Sequence edits in an antibody Fv modelled against ribosomal protein eL22

A tryptophan set in a loop is the most distinctive residue of the site considered here on the target, large ribosomal subunit protein eL22 from Bilateria. Near it lie an isoleucine, a tyrosine and a helix bearing two adjacent acidic residues. All structures and effects on binding described below are computed predictions, and none is measured.

Target sequence: MRFFSSSFLPKLSAMAPIKKQVTKGGKKKKQVLKFTLDCTHPVEDGIMDAANFEQFLQERIKVNGKAGNLGGGVVSIERSKSKITVTSEVPFSKRYLKYLTKKYLKKNNLRDWLRVVANTKESYELRYFQINQDEEEEDED

Starting Fv: VH: QVQLQQPGAELVKPGASVKLSCKASGYTKGVPQTNWVKQRPGQGLEWIGNIAHHNGKIHYNEKFKNKATLTVDTSSSTAYMQLSSLTSDDSAVYYCANITTGNNYWGQGTLVTVSA VL: DIVMTQAAPSVPVTPGESVSISCRSSKSLLSSDGHNRLYWFLQRPGQSPQLLIYRASTRASGVPDRFSGSGSGTAFTLRISRVEAEDVGVYYCLQNLENPWTFGAGTKLELK

Backbone model:
């Protein structure tokens, strides 16, 4: 099923991962997608502000090409301390969250020290990388 | 290889101030955070505070908030700690260190001697 | 403040033997992501501290496998198997879960 694939097409753009809306003509029940962004280490070290990152996601996540309203509630964002969970009732890409997270890190001058690492199929963790490590799959520019 | 460079020694008089430097070399992007640590001769380690380089945010150990002032110059990747109103109790080695997951580097320390 | 206690101020050892150094915290160091925010450092005579272990049990790059960390919550152990002469020095635990960050008082490893 292409809506649950990590290969949700590498044509990911700077906007939303899915420009086309999934029409509701299907007879199957909706699937709820849930992804976690774990920011514990940089937040506890005082490098990153979890509430600020949560707000960034609320403002930047696009649904049907429109940002700022989370599709009228079809996407929700919850923060428990330094973990942010994004829940979606519509098709939503894990890689889109990686993209937005990288944009946040760049905006806040953190790209040089933090990378976005997949630790499960449904989560990312922010890790410091060793100085002189290669940055694999960190930059899409 | 990354090194945090500190001057080796500072001799200062009681009541004066001293500004200690900590410069990242061998990595042009510097370090994300500098921690400052005090060690009196023959004694253990005591955390003074830290400063995040990207936004200048500081956390002080309350014990040192009226003694130490932390700053950073991002253009030179140099962190500074000013110690004010020096007394003999301030005589110690002062380390700078990056203490974050995956990046843990220490300077060689600056020996501050407060003597008339 | 989280108090870090290293009950033994020194531990004598014969080269080739194994030793354990303990560290206790006044509060659990387990963060919400399931990792303990506990570091072990070695300070050799005349040198700056060197990282051995982070997250309670993960060896830093370049640290020999004779060093291992264990424990969770409030009780932690650094084990050194087959101690070598270069292992002498003072071992510190550090918590960075909460400000202020706090070290244990140190445990000196001495050859007997």
């Amino acid at each position: 099923m292409r809506f649950f694939s990590s290969s949700f097409l590498p044509k990911l753009s700077a906007m939303a991962p899915i420009k086309k809306q999934v029409t509701k003509g299907g007879k199957k029940k909706k699937q709820v997608l849930k992804f976690t962004l774990d920011c514990t280490h940089p937040v506890e070290d005082g490098i990153m502000d979890a509430a600020n990152f949560e707000q960034f996601l609320q403002e930047r996540i696009k649904v049907n090409g429109k940002a700022g309203n989370l599709g009228g509630g079809v996407v929700s964002i919850e923060r428990s301390k330094s973990k942010i969970t994004v829940t979606s009732e519509v098709p939503f890409s894990k890689r889109y969250l990686k993209y937005l997270t990288k944009k946040y890190l760049k905006k806040n001058n953190l790209r040089d020290w933090l990378r976005v690492v997949a630790n499960t199929k449904e989560s990312y963790e922010l890790r410091y990388f060793q100085i002189n490590q290669d940055e694999e799959e960190e930059d899409e520019d | 290889q990354v090194q945090l460079q500190q001057p080796g020694a500072e001799l200062v008089k009681p009541g004066a101030s001293v500004k200690l430097s900590c410069k990242a070399s061998g990595y042009t992007k510097g370090v994300p955070q500098t921690n400052w640590v005090k060690q009196r001769p023959g004694q253990g380690l005591e955390w003074i505070g830290n400063i995040a380089h990207h936004n200048g945010k500081i956390h002080y150990n309350e014990k040192f908030k009226n003694k130490a002032t932390l700053t950073v110059d991002t253009s030179s990747s140099t962190a500074y700690m000013q110690l004010s109103s020096l007394t003999s109790d301030d005589s110690a080695v002062y380390y700078c260190a990056n203490i974050t997951t995956g990046n843990n580097y220490w300077g060689q320390g600056t020996l501050v001697t407060v003597s008339a | 403040d989280i108090v870090m206690t290293q009950a033994a101020p020194s531990v004598p050892v014969t080269p080739g033997e194994s030793v354990s150094i303990s560290c206790r915290s006044s509060k659990s160091l387990l963060s919400s992501d399931g990792h303990n925010r506990l570091y072990w450092f070695l300070q050799r005579p005349g040198q700056s501290p060197q990282l051995l272990i982070y997250r309670a049990s993960t060896r830093a790059s370049g640290v020999p496998d004779r060093f291992s960390g264990s424990g969770s919550g409030t009780a932690f152990t650094l084990r050194i198997s087959r101690v070598e002469a270069e292992d002498v020095g003072v071992y510190y635990c550090l918590q960075n879960l909460e400000n202020p960050w706090t070290f244990g008082a140190g445990t000196k490893l001495e050859l007997k």

Numbering is sequential along each chain. Antibody residues are marked heavy-chain or light-chain, and their contact partners belong to the target. In the starting model, heavy-chain Pro32 and His54 rest against target Trp113 and Ile47, heavy-chain Thr100 lies against Asp45 and Tyr128, and light-chain Arg37 forms a salt bridge with Glu44. Each variant is made from, and compared with, the best design so far, called the parent sequence.

1. Light-chain Ser31→Trp, in CDR-L1, is predicted to be harmless but brings no gain. Neither serine nor tryptophan holds a steady contact with the target, so the large indole ring apparently finds no surface to cover. The parent sequence is unchanged.

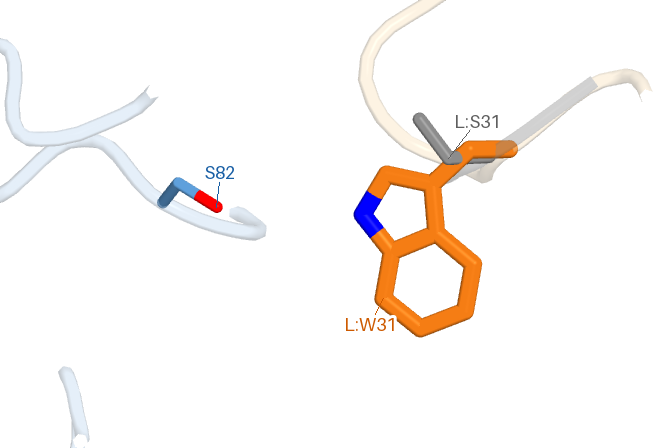
Light-chain Ser31→Trp near target Ser82, with the old binder laid onto the new pose, the old side chain in gray, the new one in orange and target residues in blue. Dashes in these pictures mark polar contacts in a single prediction; the text goes by what most predictions agree on, which may be fewer bonds.

2. Heavy-chain Lys29→Arg, in CDR-H1, scores about level with the parent sequence. Lysine lies against Asp112. Arginine keeps that contact, hydrogen-bonds to the Asp112 backbone, touches Phe129 and forms a salt bridge with Glu138, while its own backbone bonds to Trp113. Either basic residue seems to suit this acidic neighbourhood, and the extra contacts yield no predicted advantage. Lysine stays.

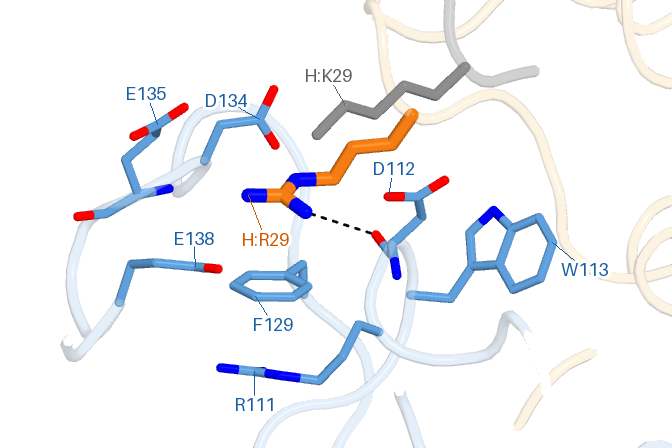
Heavy-chain Lys29→Arg with target residues including Asp112, Trp113, Phe129 and Glu138.

3. For light-chain His35→Tyr, in CDR-L1, the predicted effect is neutral. Histidine has no stable partner, whereas the longer tyrosine reaches Thr40 on the target helix. Contact with this small polar residue may bury too little surface to matter, and the edit is not kept.

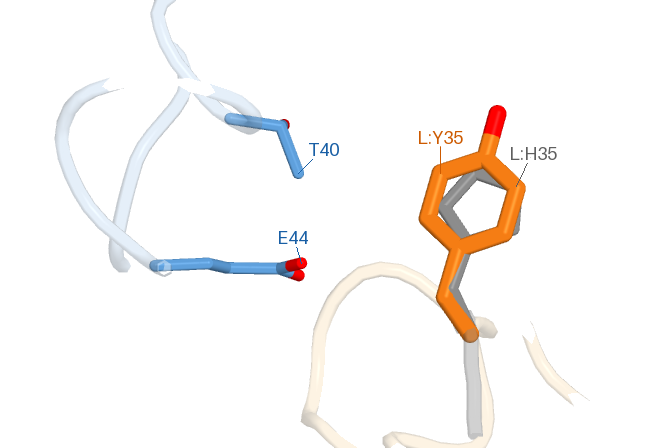
Light-chain His35→Tyr with target Thr40 and Glu44, the old binder laid onto the new pose.

4. Heavy-chain Asn104→Val, in CDR-H3, is predicted to be helpful. Neither residue makes a lasting target contact, although elsewhere light-chain Ser31 gains a hydrogen bond to Glu44. The β-branched valine might influence how the loop sits, but the contacts at this position do not explain the result. This variant becomes the parent sequence.

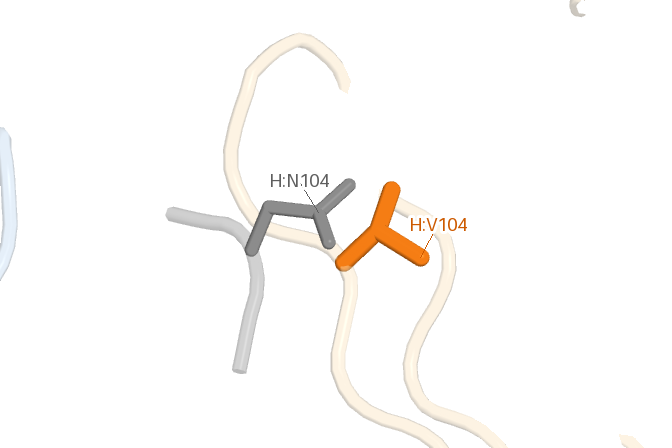
Heavy-chain Asn104→Val, with no target residue close enough to be drawn.

5. Light-chain Asn96→Ser, in CDR-L3, scores about the same as the parent sequence. In the parent, the asparagine hydrogen-bonds to Asp45, while the shorter serine only grazes Glu44. Since the bond is lost at no evident cost, it probably contributes little in this pose. Asparagine is retained.

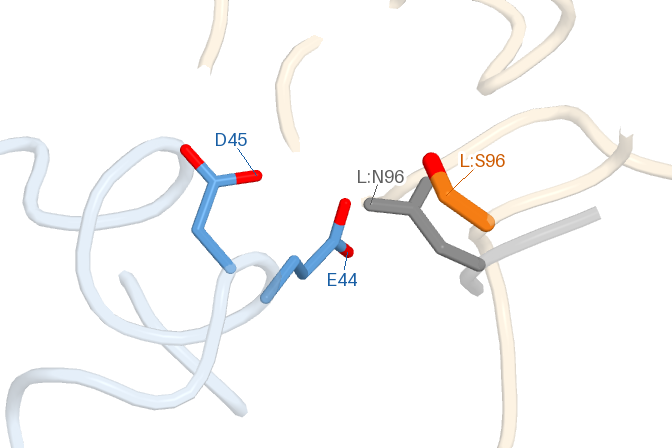
Light-chain Asn96→Ser beside target Glu44 and Asp45.

6. Light-chain Ser31→Thr has no clear predicted effect. Serine now hydrogen-bonds to Glu44, a residue that threonine merely brushes. Meanwhile light-chain Arg37 gains a bond to the Glu44 backbone, the backbone of heavy-chain Gly30 bonds to Trp113, and light-chain Asp33 comes close to the like charge of Glu44. These gains and losses may cancel, and the parent sequence stands.

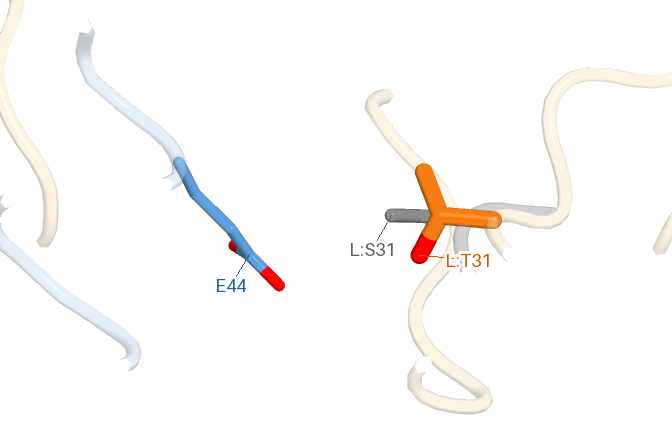
Light-chain Ser31→Thr beside target Glu44, the old binder laid onto the new pose.

7. Heavy-chain Ala52→Phe, in CDR-H2, scores above the parent sequence. Alanine touches only Ile47, but the phenyl ring covers both Gly46 and Ile47. Glycine leaves its backbone accessible, which, next to an aliphatic side chain, makes a plausible seat for a flat nonpolar ring.

The pose also shifts, so the gain may not be purely local. Heavy-chain His53 meets Trp113, heavy-chain Asn103 replaces Thr101 against Tyr128, and the backbone of light-chain Ser32 bonds to Lys81. Hydrogen bonds from heavy-chain Gln33 to the Asp45 backbone and from light-chain Ser31 to Glu44 are lost. Phenylalanine is carried forward.

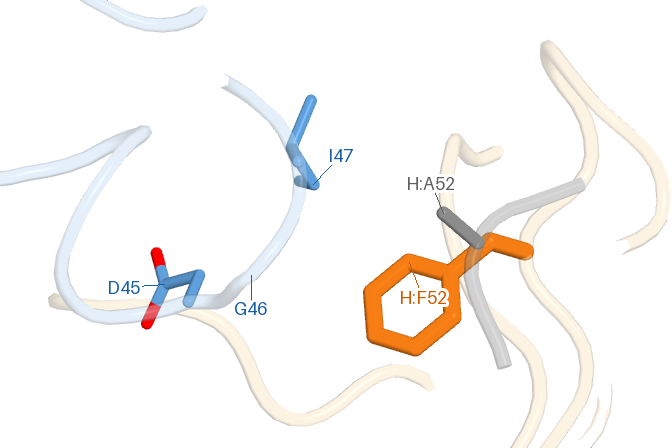
Heavy-chain Ala52→Phe with target Asp45, Gly46 and Ile47.

8. The predicted effect of light-chain Asp33→Asn, in CDR-L1, is positive. Both side chains hydrogen-bond to Ser82, and elsewhere heavy-chain Val31 takes over from Asn103 against Tyr128. The amide preserves the size and bonding of aspartate while removing a negative charge near Glu44, so relief of repulsion is a likely explanation. The edit joins the parent sequence.

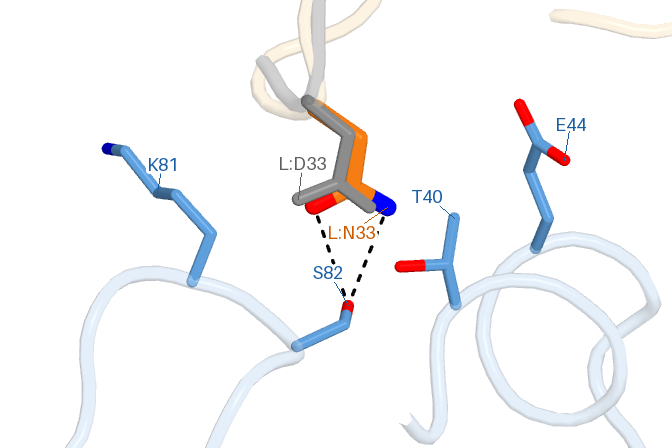
Light-chain Asp33→Asn among target Thr40, Glu44, Lys81 and Ser82.

9. Heavy-chain Pro32→Val, in CDR-H1, is predicted to be harmful. Valine sits against Ile47 and Trp113 just as proline does. The neighbouring heavy-chain Val31, however, leaves Tyr128 and bonds through its backbone to Trp113. Light-chain Asn33 gains contact with Glu44, and light-chain Arg37 a salt bridge with Asp45, without making up the difference. Proline restricts the backbone and may hold the loop in a shape that fits this hydrophobic patch. It remains in place.

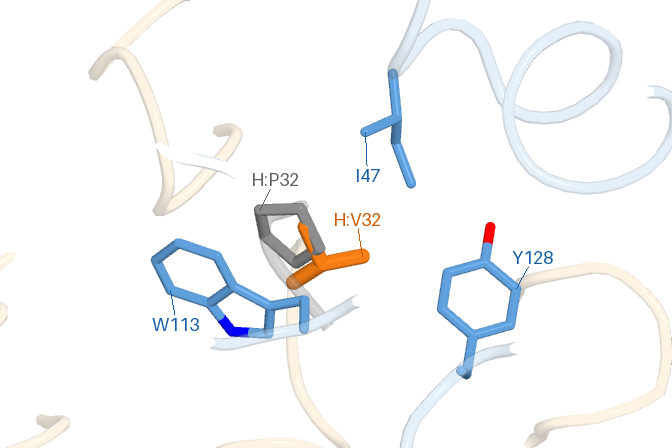
Heavy-chain Pro32→Val with target Ile47, Trp113 and Tyr128.

10. Light-chain Asn33→Arg scores below the parent sequence. Arginine keeps the hydrogen bond to Ser82 and adds contacts with Val43 and Lys81, but forms no salt bridge with Glu44. Its length, or its positive charge beside Lys81, may be the drawback. With an acid and a base both nearby, this position appears to prefer a compact neutral amide to either charge, and asparagine is kept.

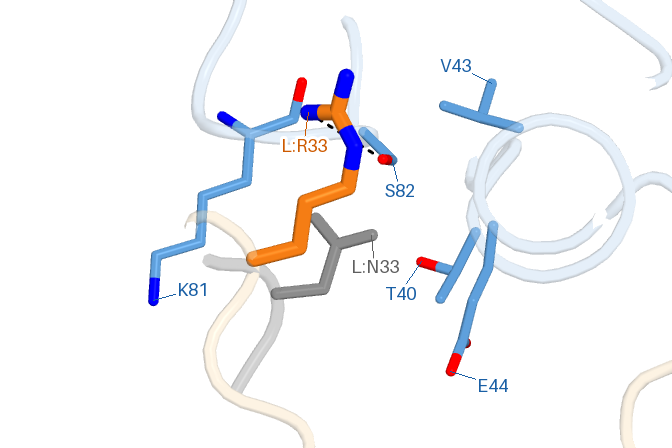
Light-chain Asn33→Arg with target Val43, Glu44, Lys81 and Ser82.

11. For heavy-chain Gly30→Ala, in CDR-H1, the predicted effect is negative. Glycine lightly touches Trp113, whereas alanine has no consistent contact, and heavy-chain Val31 again loses Tyr128. Light-chain Asn33 gains a hydrogen bond and packing with Glu44, and light-chain Arg37 pairs with Asp45. The resemblance to variant 9 suggests that loop shape matters here, perhaps through a backbone conformation that glycine adopts more easily. The edit is discarded.

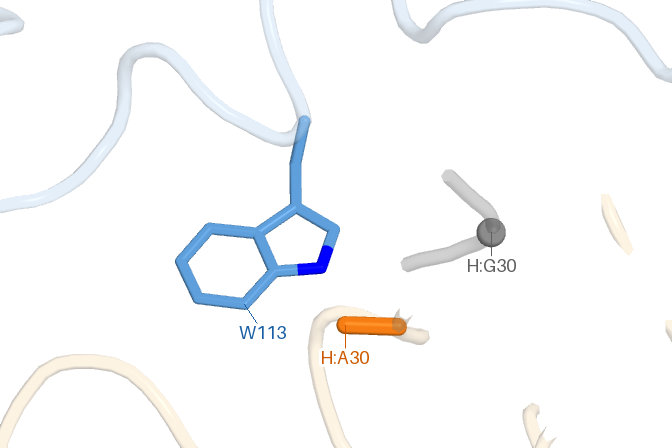
Heavy-chain Gly30→Ala near target Trp113, the old binder laid onto the new pose.

12. Heavy-chain His54→Val, in CDR-H2, scores far below the parent sequence. Histidine lies against Ile47, Asn109 and Leu110, hydrogen-bonds to the Ile47 backbone, and bonds through its own backbone to Asn109. Valine touches Ile47, Leu110 and Trp113 but loses both bonds and the contact with Asn109. Elsewhere, heavy-chain Asn103 replaces Val31 at Tyr128 and bonds to the Phe129 backbone, and heavy-chain Tyr105 meets Ile131. The imidazole probably suits this pocket because it both packs and satisfies a backbone polar group, which valine's side chain cannot do. Histidine is retained.

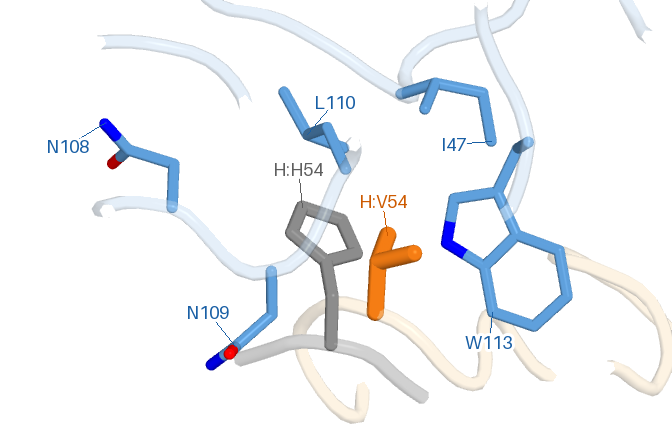
Heavy-chain His54→Val with target Ile47, Asn109, Leu110 and Trp113.

13. Light-chain Ser31→Asn + Ser32→Tyr, both in CDR-L1, is predicted to be a helpful combination. In the parent sequence, the first serine has no steady partner and the second only skims Lys81. Asparagine now hydrogen-bonds to Glu44, while tyrosine lies against Lys81 and bonds to Ser82. Light-chain Asn33 and His35 also gain bonds to Glu44, although light-chain Arg37 loses its packing and backbone bond there. An amide is a good donor for a carboxylate, and an aromatic ring can cover the aliphatic stem of lysine. Either edit or both could account for the gain, and the pair is carried forward.

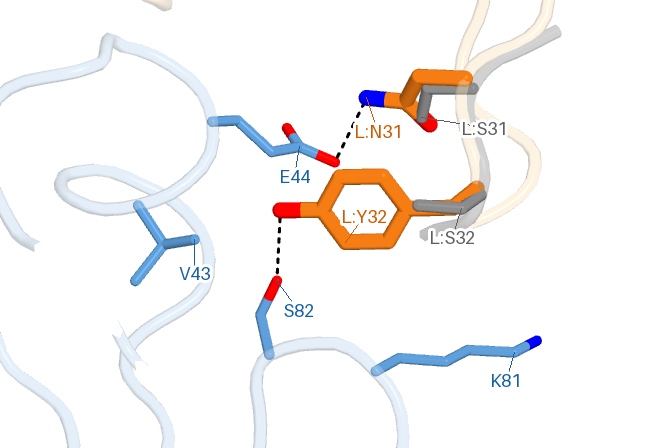
Light-chain Ser31→Asn + Ser32→Tyr with target Val43, Glu44, Lys81 and Ser82.

14. Heavy-chain Phe52→Tyr + light-chain Asn31→Ser scores below the parent sequence. Tyrosine keeps the contacts with Gly46 and Ile47 and adds a hydrogen bond to the Asp45 backbone, while serine, like asparagine, bonds to Glu44. The losses lie elsewhere: heavy-chain Lys29 leaves Trp113, heavy-chain Val31 leaves Tyr128, and light-chain Tyr32 no longer bonds to Ser82. Light-chain Asn33 picks up Thr40, and light-chain Arg37 settles back against Glu44. A small rearrangement may be responsible, but it cannot be assigned to either edit alone. Neither is kept.

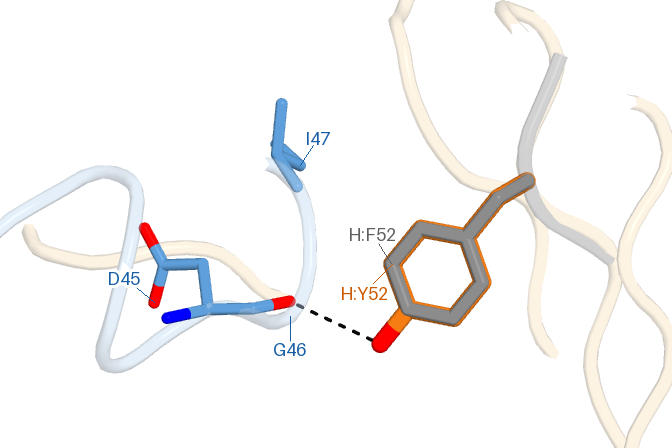
Heavy-chain Phe52→Tyr, one of the two edits, with target Asp45, Gly46 and Ile47.

The best design overall is variant 13, carrying heavy-chain Ala52→Phe + Asn104→Val and light-chain Ser31→Asn + Ser32→Tyr + Asp33→Asn. It scores far above the starting Fv, and its interface is predicted with confidence.

Final Fv: VH: QVQLQQPGAELVKPGASVKLSCKASGYTKGVPQTNWVKQRPGQGLEWIGNIFHHNGKIHYNEKFKNKATLTVDTSSSTAYMQLSSLTSDDSAVYYCANITTGNVYWGQGTLVTVSA VL: DIVMTQAAPSVPVTPGESVSISCRSSKSLLNYNGHNRLYWFLQRPGQSPQLLIYRASTRASGVPDRFSGSGSGTAFTLRISRVEAEDVGVYYCLQNLENPWTFGAGTKLELK

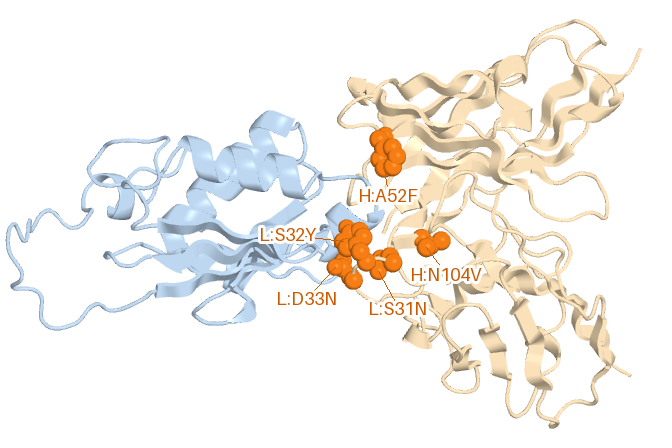
The final complex, with the target in pale blue, the binder in pale orange and the side chains that differ from the start as orange spheres.

On the target surface formed by Gly46, Ile47, Asn109, Leu110 and Trp113, the predictions favor a nonpolar aromatic ring at heavy-chain position 52 and, at position 54, a histidine that both packs and hydrogen-bonds. They also favor keeping heavy-chain Gly30 and Pro32 around Val31, which contacts Tyr128. Heavy-chain position 29 accepts lysine or arginine beside Asp112, and valine is preferred to asparagine at heavy-chain position 104 for reasons that remain unclear.

Around target Glu44 and Asp45, the favored design supplies hydrogen-bond donors through light-chain Asn31, Asn33 and His35 and heavy-chain Thr101, and salt bridges through light-chain Arg37 and Arg55. Light-chain Tyr32, tested only together with Asn31, covers Lys81 and reaches Ser82. The predictions argue against aspartate or arginine at light-chain position 33, against disturbing the glycine and proline of CDR-H1, and most strongly against trading heavy-chain His54 for a purely aliphatic residue such as valine.